Scientist: Which surface of this Vibrionaceae glutaredoxin does the nanobody cover?
The target sequence is MKRITLYMGPRCPHCEAAKAYLDKKGLRYRVVDTATPKGKKLLAATGSRGVPVICIGDTTLRGFSPKAVEKALKGE
The starting nanobody is QVQLQESGGGLVQPGGSLRLSCAASGSTSGIFLMGWYRQAPGKQRELVAAITIYGSTDYADSVKGRFTISRDNAKNTVYLQMNSLKPEDTAVYYCTAFDVDDGEYYWGQGTQVTVSS

Backbone model:
């Protein structure tokens, strides 16, 4: 099973939508809180400027797209 | 299935105001996120504002302080109050809704907003 990491921050509706989607699908995931200094550093390391970012295995998804999440989960 | 119906677009002078409305109908119990996108001729569609069922909001930098998104969950309706309008706000504005139960984004037909002298 691929590891899922959700990078999210405060006042981020698309982050909340991504989280709700993952919860609804019954998927296990880790949350990185980008409001913390450590979380900010980890987000920067993904090469992304903003949230949400969803890492699925070696795939980095910038923004929330259910279709992109499903594709990353099915593929490699 | 969710259907979205926008209203409130039109022609307005620079500095003016408009209020857009979008009512959702059909199977609406799973709607988590509602929002507005816009597309000007020859440009890519861009996010304007979004709001969750909990009232959490986000705005494009270009509209912060001028536009306000709000939501009436009982009516399954989202609003966009657009103040201090500028010519660069001219676009077709699309209502969107994300339903967590089926994992689908839904889009309205769009409503034209024109800001011109």
């Amino acid at each position: 099973m691929k590891r899922i990491t959700l990078y999210m921050g405060p006042r981020c509706p698309h982050c909340e939508a991504a989280k709700a989607y993952l919860d609804k699908k019954g998927l296990r995931y880790r949350v990185v809180d980008t409001a913390t200094p450590k979380g900010k550093k980890l987000l920067a390391a993904t090469g992304s400027r903003g949230v949400p970012v969803i890492c699925i295995g070696d795939t980095t998804l910038r923004g929330f797209s259910p279709k992109a999440v499903e594709k990353a989960l099915k593929g490699e | 299935q969710v259907q979205l119906q926008e209203s409130g677009g039109g022609l307005v002078q620079p500095g003016g105001s408009l209020r857009l409305s979008c009512a959702a109908s059909g199977s609406t119990s799973g709607i988590f996120l509602m929002g507005w996108y816009r597309q000007a001729p020859g440009k890519q569609r861009e996010l304007v504002a979004a709001i969750t069922i909990y009232g959490s909001t986000d705005y494009a930098d270009s509209v912060k302080g001028r536009f306000t998104i709000s939501r009436d969950n009982a009516k399954n309706t989202v609003y966009l109050q657009m103040n201090s309008l500028k010519p660069e706000d001219t676009a077709v504005y699309y209502c969107t809704a994300f339903d967590v139960d089926d994992g689908e984004y839904y889009w309205g037909q769009g409503t034209q907003v024109t800001v011109s002298s």

Colleague: A mostly helical patch, including target Pro13, His14, Glu16, Ala17, Ala20, Tyr21 and Lys24, with Phe64 and Pro66 alongside. Nanobody numbering is sequential, and every edit is to the nanobody. All structures and binding outcomes here are computed, not measured.

Scientist: Does Phe32Tyr count as stronger, weaker or unchanged?

Colleague: Predicted binding is about unchanged. Either ring in CDR1 rests against target Glu16, Ala17 and Ala20, and the hydroxyl apparently adds nothing. Phe32 stays.

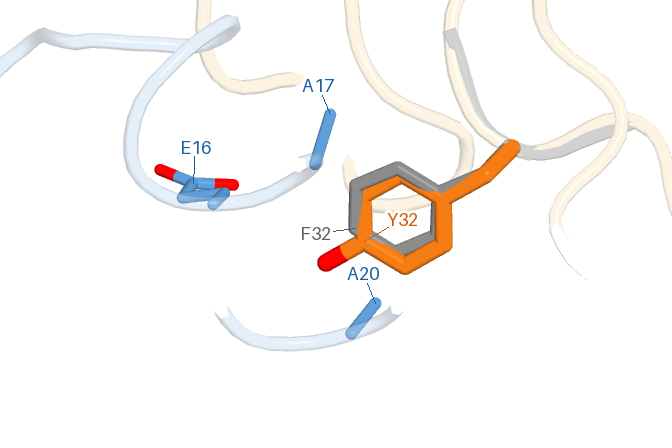
Phe32Tyr beside target Glu16, Ala17 and Ala20, with the old side chain gray, the new one orange and target residues blue. The close-ups each come from a single predicted structure, whose polar contacts are dashed; a bond that most other predictions lack is treated as absent in the text.

Scientist: Does Ser56Asp + Val100Phe loosen the hold?

Colleague: Yes, the predicted hold is far weaker, with no reliable placement. Ser56 in CDR2 hydrogen-bonds to target Glu16, which could repel aspartate. Val100 in CDR3 meets target Ala20, where a ring may not fit. Either edit could be responsible.

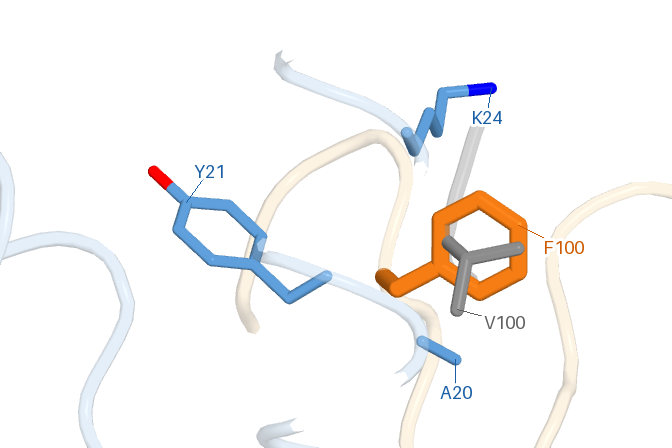
Val100Phe near target Ala20, Tyr21 and Lys24.

Scientist: Does the Phe32Asp + Ser56Arg variant lose affinity?

Colleague: Yes, predicted affinity falls sharply, and the binding position is uncertain. Aspartate replaces a packing ring with negative charge near target Glu16. Arginine could complement Glu16, but is much longer than serine and may approach target Arg11. Their effects are inseparable here.

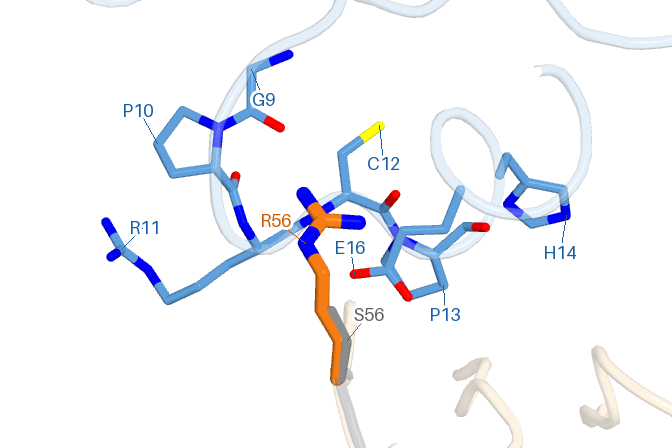
Ser56Arg, laid onto the earlier design's pose, near target Arg11, Pro13 and Glu16.

Scientist: Is Phe98Met + Asp101Gln better or worse than the running best?

Colleague: Worse, by prediction. Phe98 in CDR3 spans target Ala17, Tyr21, Phe64 and Pro66, while methionine keeps only Ala17 and Phe64. Neutral Gln101 still touches target Lys24 but loses the salt bridge. Both losses plausibly matter.

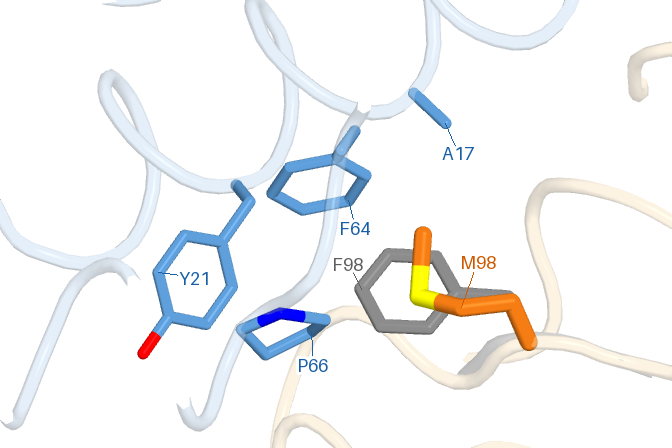
Phe98Met with target Ala17, Tyr21, Phe64 and Pro66.

Scientist: Where does Ser56Thr fall: stronger, weaker or unchanged?

Colleague: Stronger in the model, and it becomes the running best. Threonine keeps the hydrogen bond to target Glu16 and adds packing against Arg11, Pro13 and Glu16. Its extra methyl probably fills spare room while the hydroxyl keeps its partner.

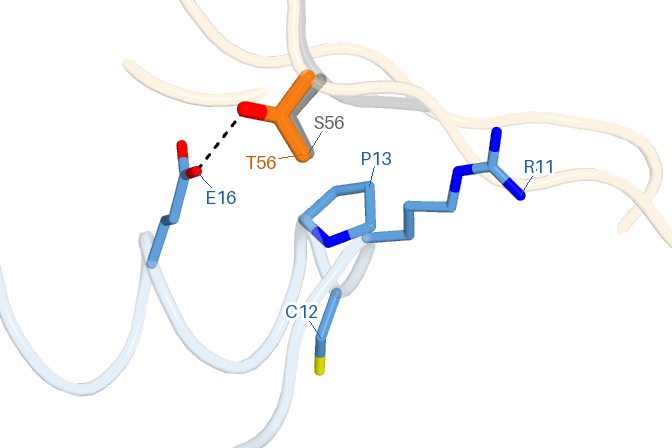
Ser56Thr with target Arg11, Cys12, Pro13 and Glu16.

Scientist: Does Val100Tyr reduce the grip?

Colleague: Yes, greatly, according to the prediction. In the running best, valine sits against target Ala20, Tyr21 and Lys24, whereas tyrosine loses Tyr21. A long, rigid ring seems poorly shaped for this spot.

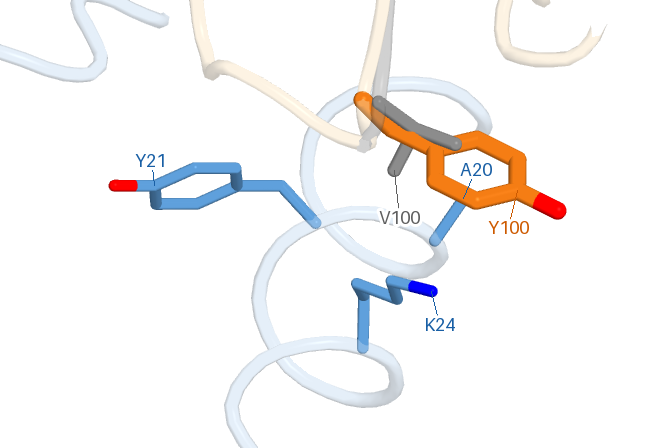
Val100Tyr with target Ala20, Tyr21 and Lys24.

Scientist: Does Tyr54His + Val100Ala + Tyr105Trp cost affinity?

Colleague: Yes, computed affinity drops. Position 54 in CDR2 only grazes target Glu16 either way. Ala100 scarcely reaches Ala20, Tyr21 and Lys24. In CDR3, Trp105 settles against His14, where tyrosine brushes His14, Phe64 and Pro66. Lost packing at 100 is a plausible cause, though not isolated.

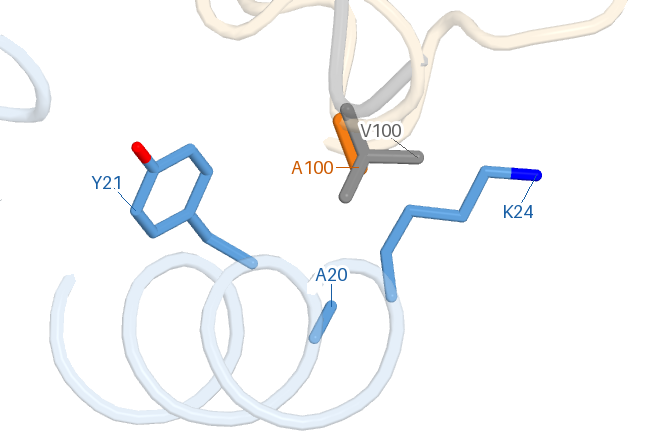
Val100Ala with target Ala20, Tyr21 and Lys24.

Scientist: Does Phe32Met + Thr56Tyr bind better or worse?

Colleague: Far worse, the model predicts, and it finds no dependable arrangement. Methionine removes the flat ring lying on target Ala17 and Ala20, while tyrosine may be too bulky for threonine's place beside Glu16. Neither can be singled out.

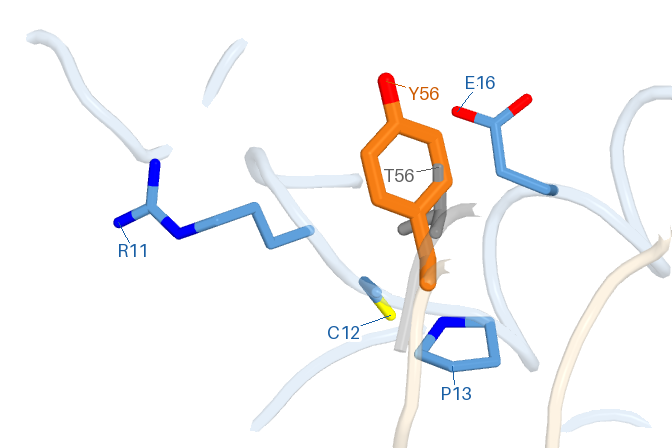
Thr56Tyr near target Arg11, Cys12, Pro13 and Glu16.

Scientist: How would you class Phe32Lys + Phe98Met: stronger, weaker or unchanged?

Colleague: Much weaker, as modelled. Lys32 gives up the packing on target Glu16 and Ala17 and only skims Ala20. Met98 reaches Ala17, Phe64 and Pro66 but again misses Tyr21. Flexible chains seem poor substitutes for these rings.

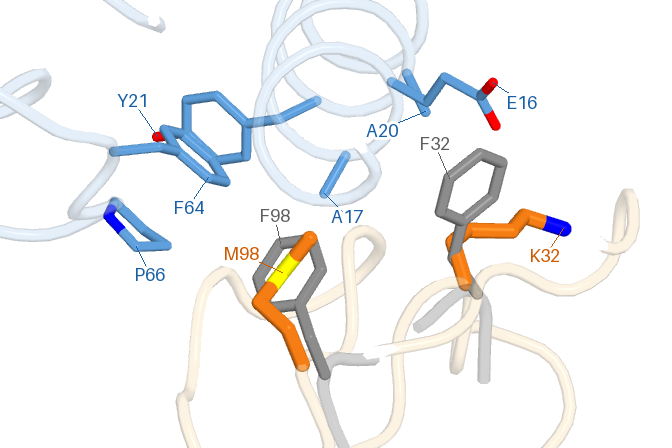
Phe32Lys + Phe98Met with target Glu16, Ala17, Ala20, Tyr21, Phe64 and Pro66.

Scientist: Does Tyr54Arg + Val100Leu + Glu104Arg weaken the hold?

Colleague: No, the predicted hold is firmer, and all three edits enter the running best. Arg54 turns a glancing contact with target Glu16 into a salt bridge. Leu100 keeps Ala20, Tyr21 and Lys24, perhaps fitting more fully, although binder Asp101 loses its packing on Lys24. Position 104 in CDR3 has no consistent contact before or after. No edit earns the credit alone.

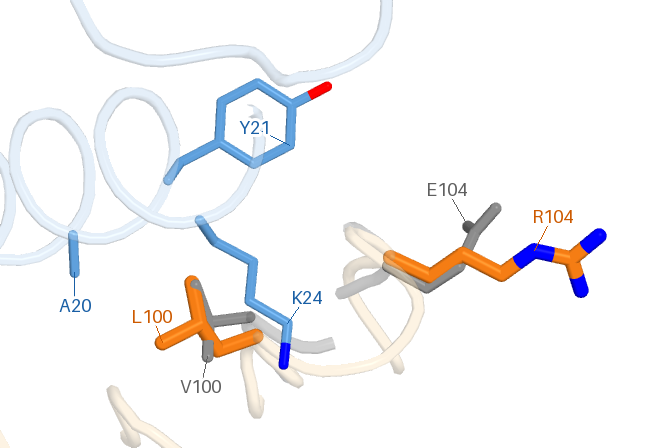
Val100Leu + Glu104Arg, with target Ala20, Tyr21 and Lys24 drawn.

Scientist: Does the Asp58Pro variant give up affinity?

Colleague: Yes, a large loss is predicted. Proline in CDR2 keeps target Pro13 and adds Arg11, and binder Tyr37 and Tyr105 gain hydrogen bonds to His14. However, binder Leu33 loses Ala17, Leu47 loses His14 and Thr56 loses Pro13. Proline's constrained backbone may shift the whole fit.

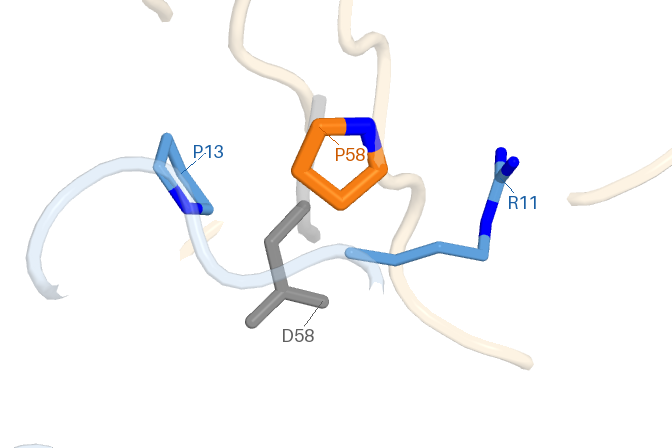
Asp58Pro with target Arg11 and Pro13.

Scientist: Tell me whether Thr52Asn + Phe98Arg + Leu100Val leaves binding better or worse.

Colleague: Far worse in the prediction, with no trustworthy docking position. The edits alter the CDR2 threonine that hydrogen-bonds to target Glu16, put charge into the nonpolar patch around Phe64, and shorten the side chain on Ala20. Burying arginine seems costly, but that is not tested alone.

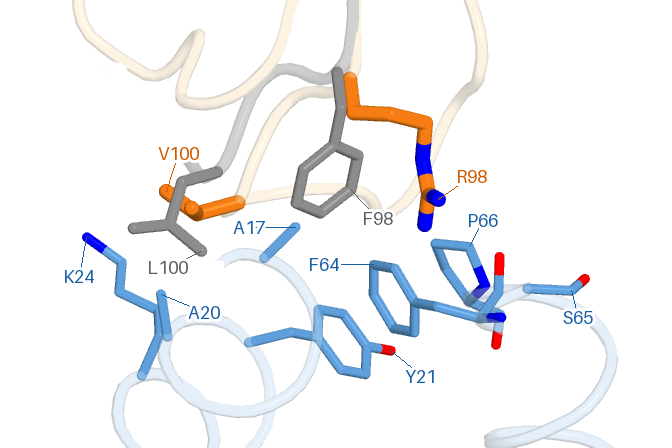
Phe98Arg + Leu100Val, laid onto the earlier design's pose, near target Ala17, Ala20, Tyr21, Lys24, Phe64 and Pro66.

Scientist: Is Thr52Ile stronger, weaker or no different?

Colleague: It is predicted to be much weaker. Isoleucine still contacts target Pro13 and Glu16 but cannot make the hydrogen bond. Binder Thr56 also loses its Glu16 bond and Pro13 packing, and Leu33 loses Ala17. New contacts to His14 and Arg11 do not compensate, suggesting that the Thr52 hydroxyl anchors this region.

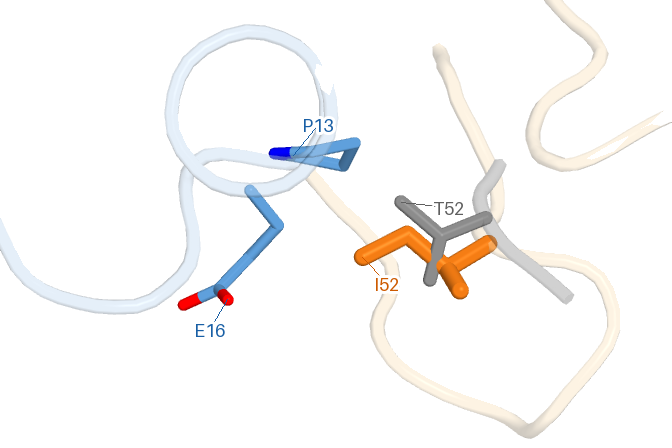
Thr52Ile with target Pro13 and Glu16.

Scientist: Does Leu100Ile make the hold less secure?

Colleague: Yes, the modelled hold weakens. Both isomers touch target Ala20, Tyr21 and Lys24, so the contacts don't explain it. Branching closer to the backbone may fit less comfortably.

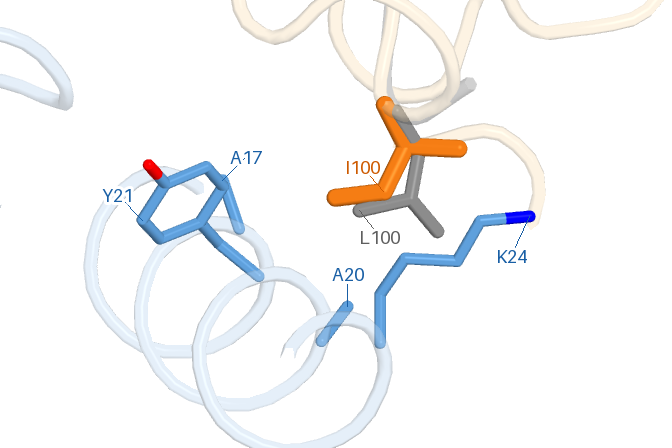
Leu100Ile with target Ala17, Ala20, Tyr21 and Lys24.

Scientist: Is affinity lost with Thr57Ile + Tyr105Phe?

Colleague: No, predicted affinity rises, and both edits join the running best. Position 57 in CDR2 only brushes target Arg11 and Pro13 either way. Phe105 extends the packing from Pro66 to His14 and Phe64, perhaps sitting closer without the hydroxyl, though its share is not isolated. Binder Thr56 gains Cys12, Leu33 loses Ala17, and framework Tyr37 hydrogen-bonds to His14. That bond also appears in variants predicted to be weaker, so it guarantees nothing.

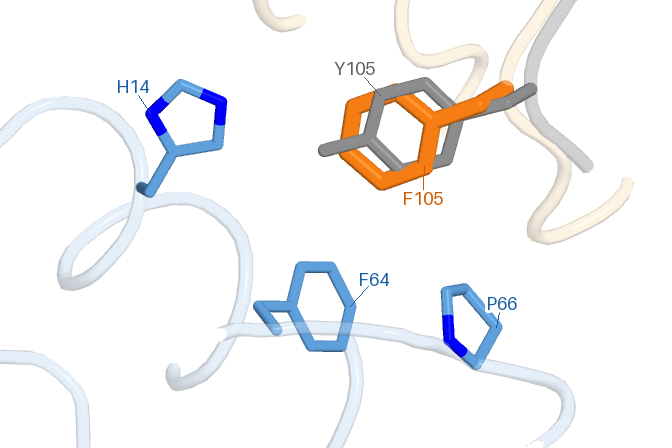
Tyr105Phe with target His14, Phe64 and Pro66.

Scientist: Does Leu33Tyr come out better or worse than the running best?

Colleague: Far worse, as computed. This CDR1 tyrosine keeps target Pro13 and His14 and adds a hydrogen bond to His14, but binder Phe105 loses its contact there. The larger ring may crowd its neighbor out.

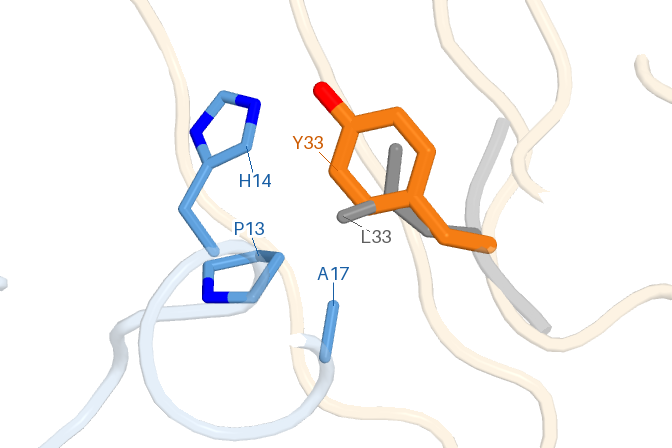
Leu33Tyr with target Pro13, His14 and Ala17.

Scientist: Which design is best overall?

Colleague: The one carrying Tyr54Arg + Ser56Thr + Thr57Ile + Val100Leu + Glu104Arg + Tyr105Phe. It is predicted to bind far better than the start, with a confidently modelled interface, although the Arg54 salt bridge is not among its final contacts.
Its sequence is QVQLQESGGGLVQPGGSLRLSCAASGSTSGIFLMGWYRQAPGKQRELVAAITIRGTIDYADSVKGRFTISRDNAKNTVYLQMNSLKPEDTAVYYCTAFDLDDGRFYWGQGTQVTVSS

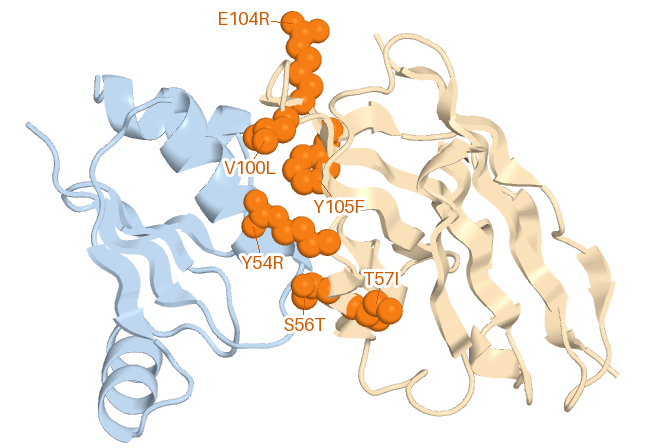
The whole final complex, with the target pale blue, the binder pale orange and side chains that differ from the start as orange spheres.

Scientist: What does this target want from a binder?

Colleague: The predictions favor small hydroxyl side chains at binder positions 52 and 56, particularly threonine, hydrogen-bonding to target Glu16 while packing on Pro13. They favor an aromatic ring at 32 over Ala17 and Ala20, and phenylalanines at 98 and 105 against Phe64 and Pro66. Leucine suits 100, beside Ala20, Tyr21 and Lys24, with Asp101 pairing with Lys24. Leu33, Tyr37, Leu47, Ala50 and Asp58 complete the fit around target Pro13 and His14.

They argue against tyrosine at 33 or 100, isoleucine at 52 or 100, and proline at 58. Less certainly, because those edits come in combinations, they discourage bulk or charge at 56 and replacing the rings at 32 and 98 with flexible or charged side chains.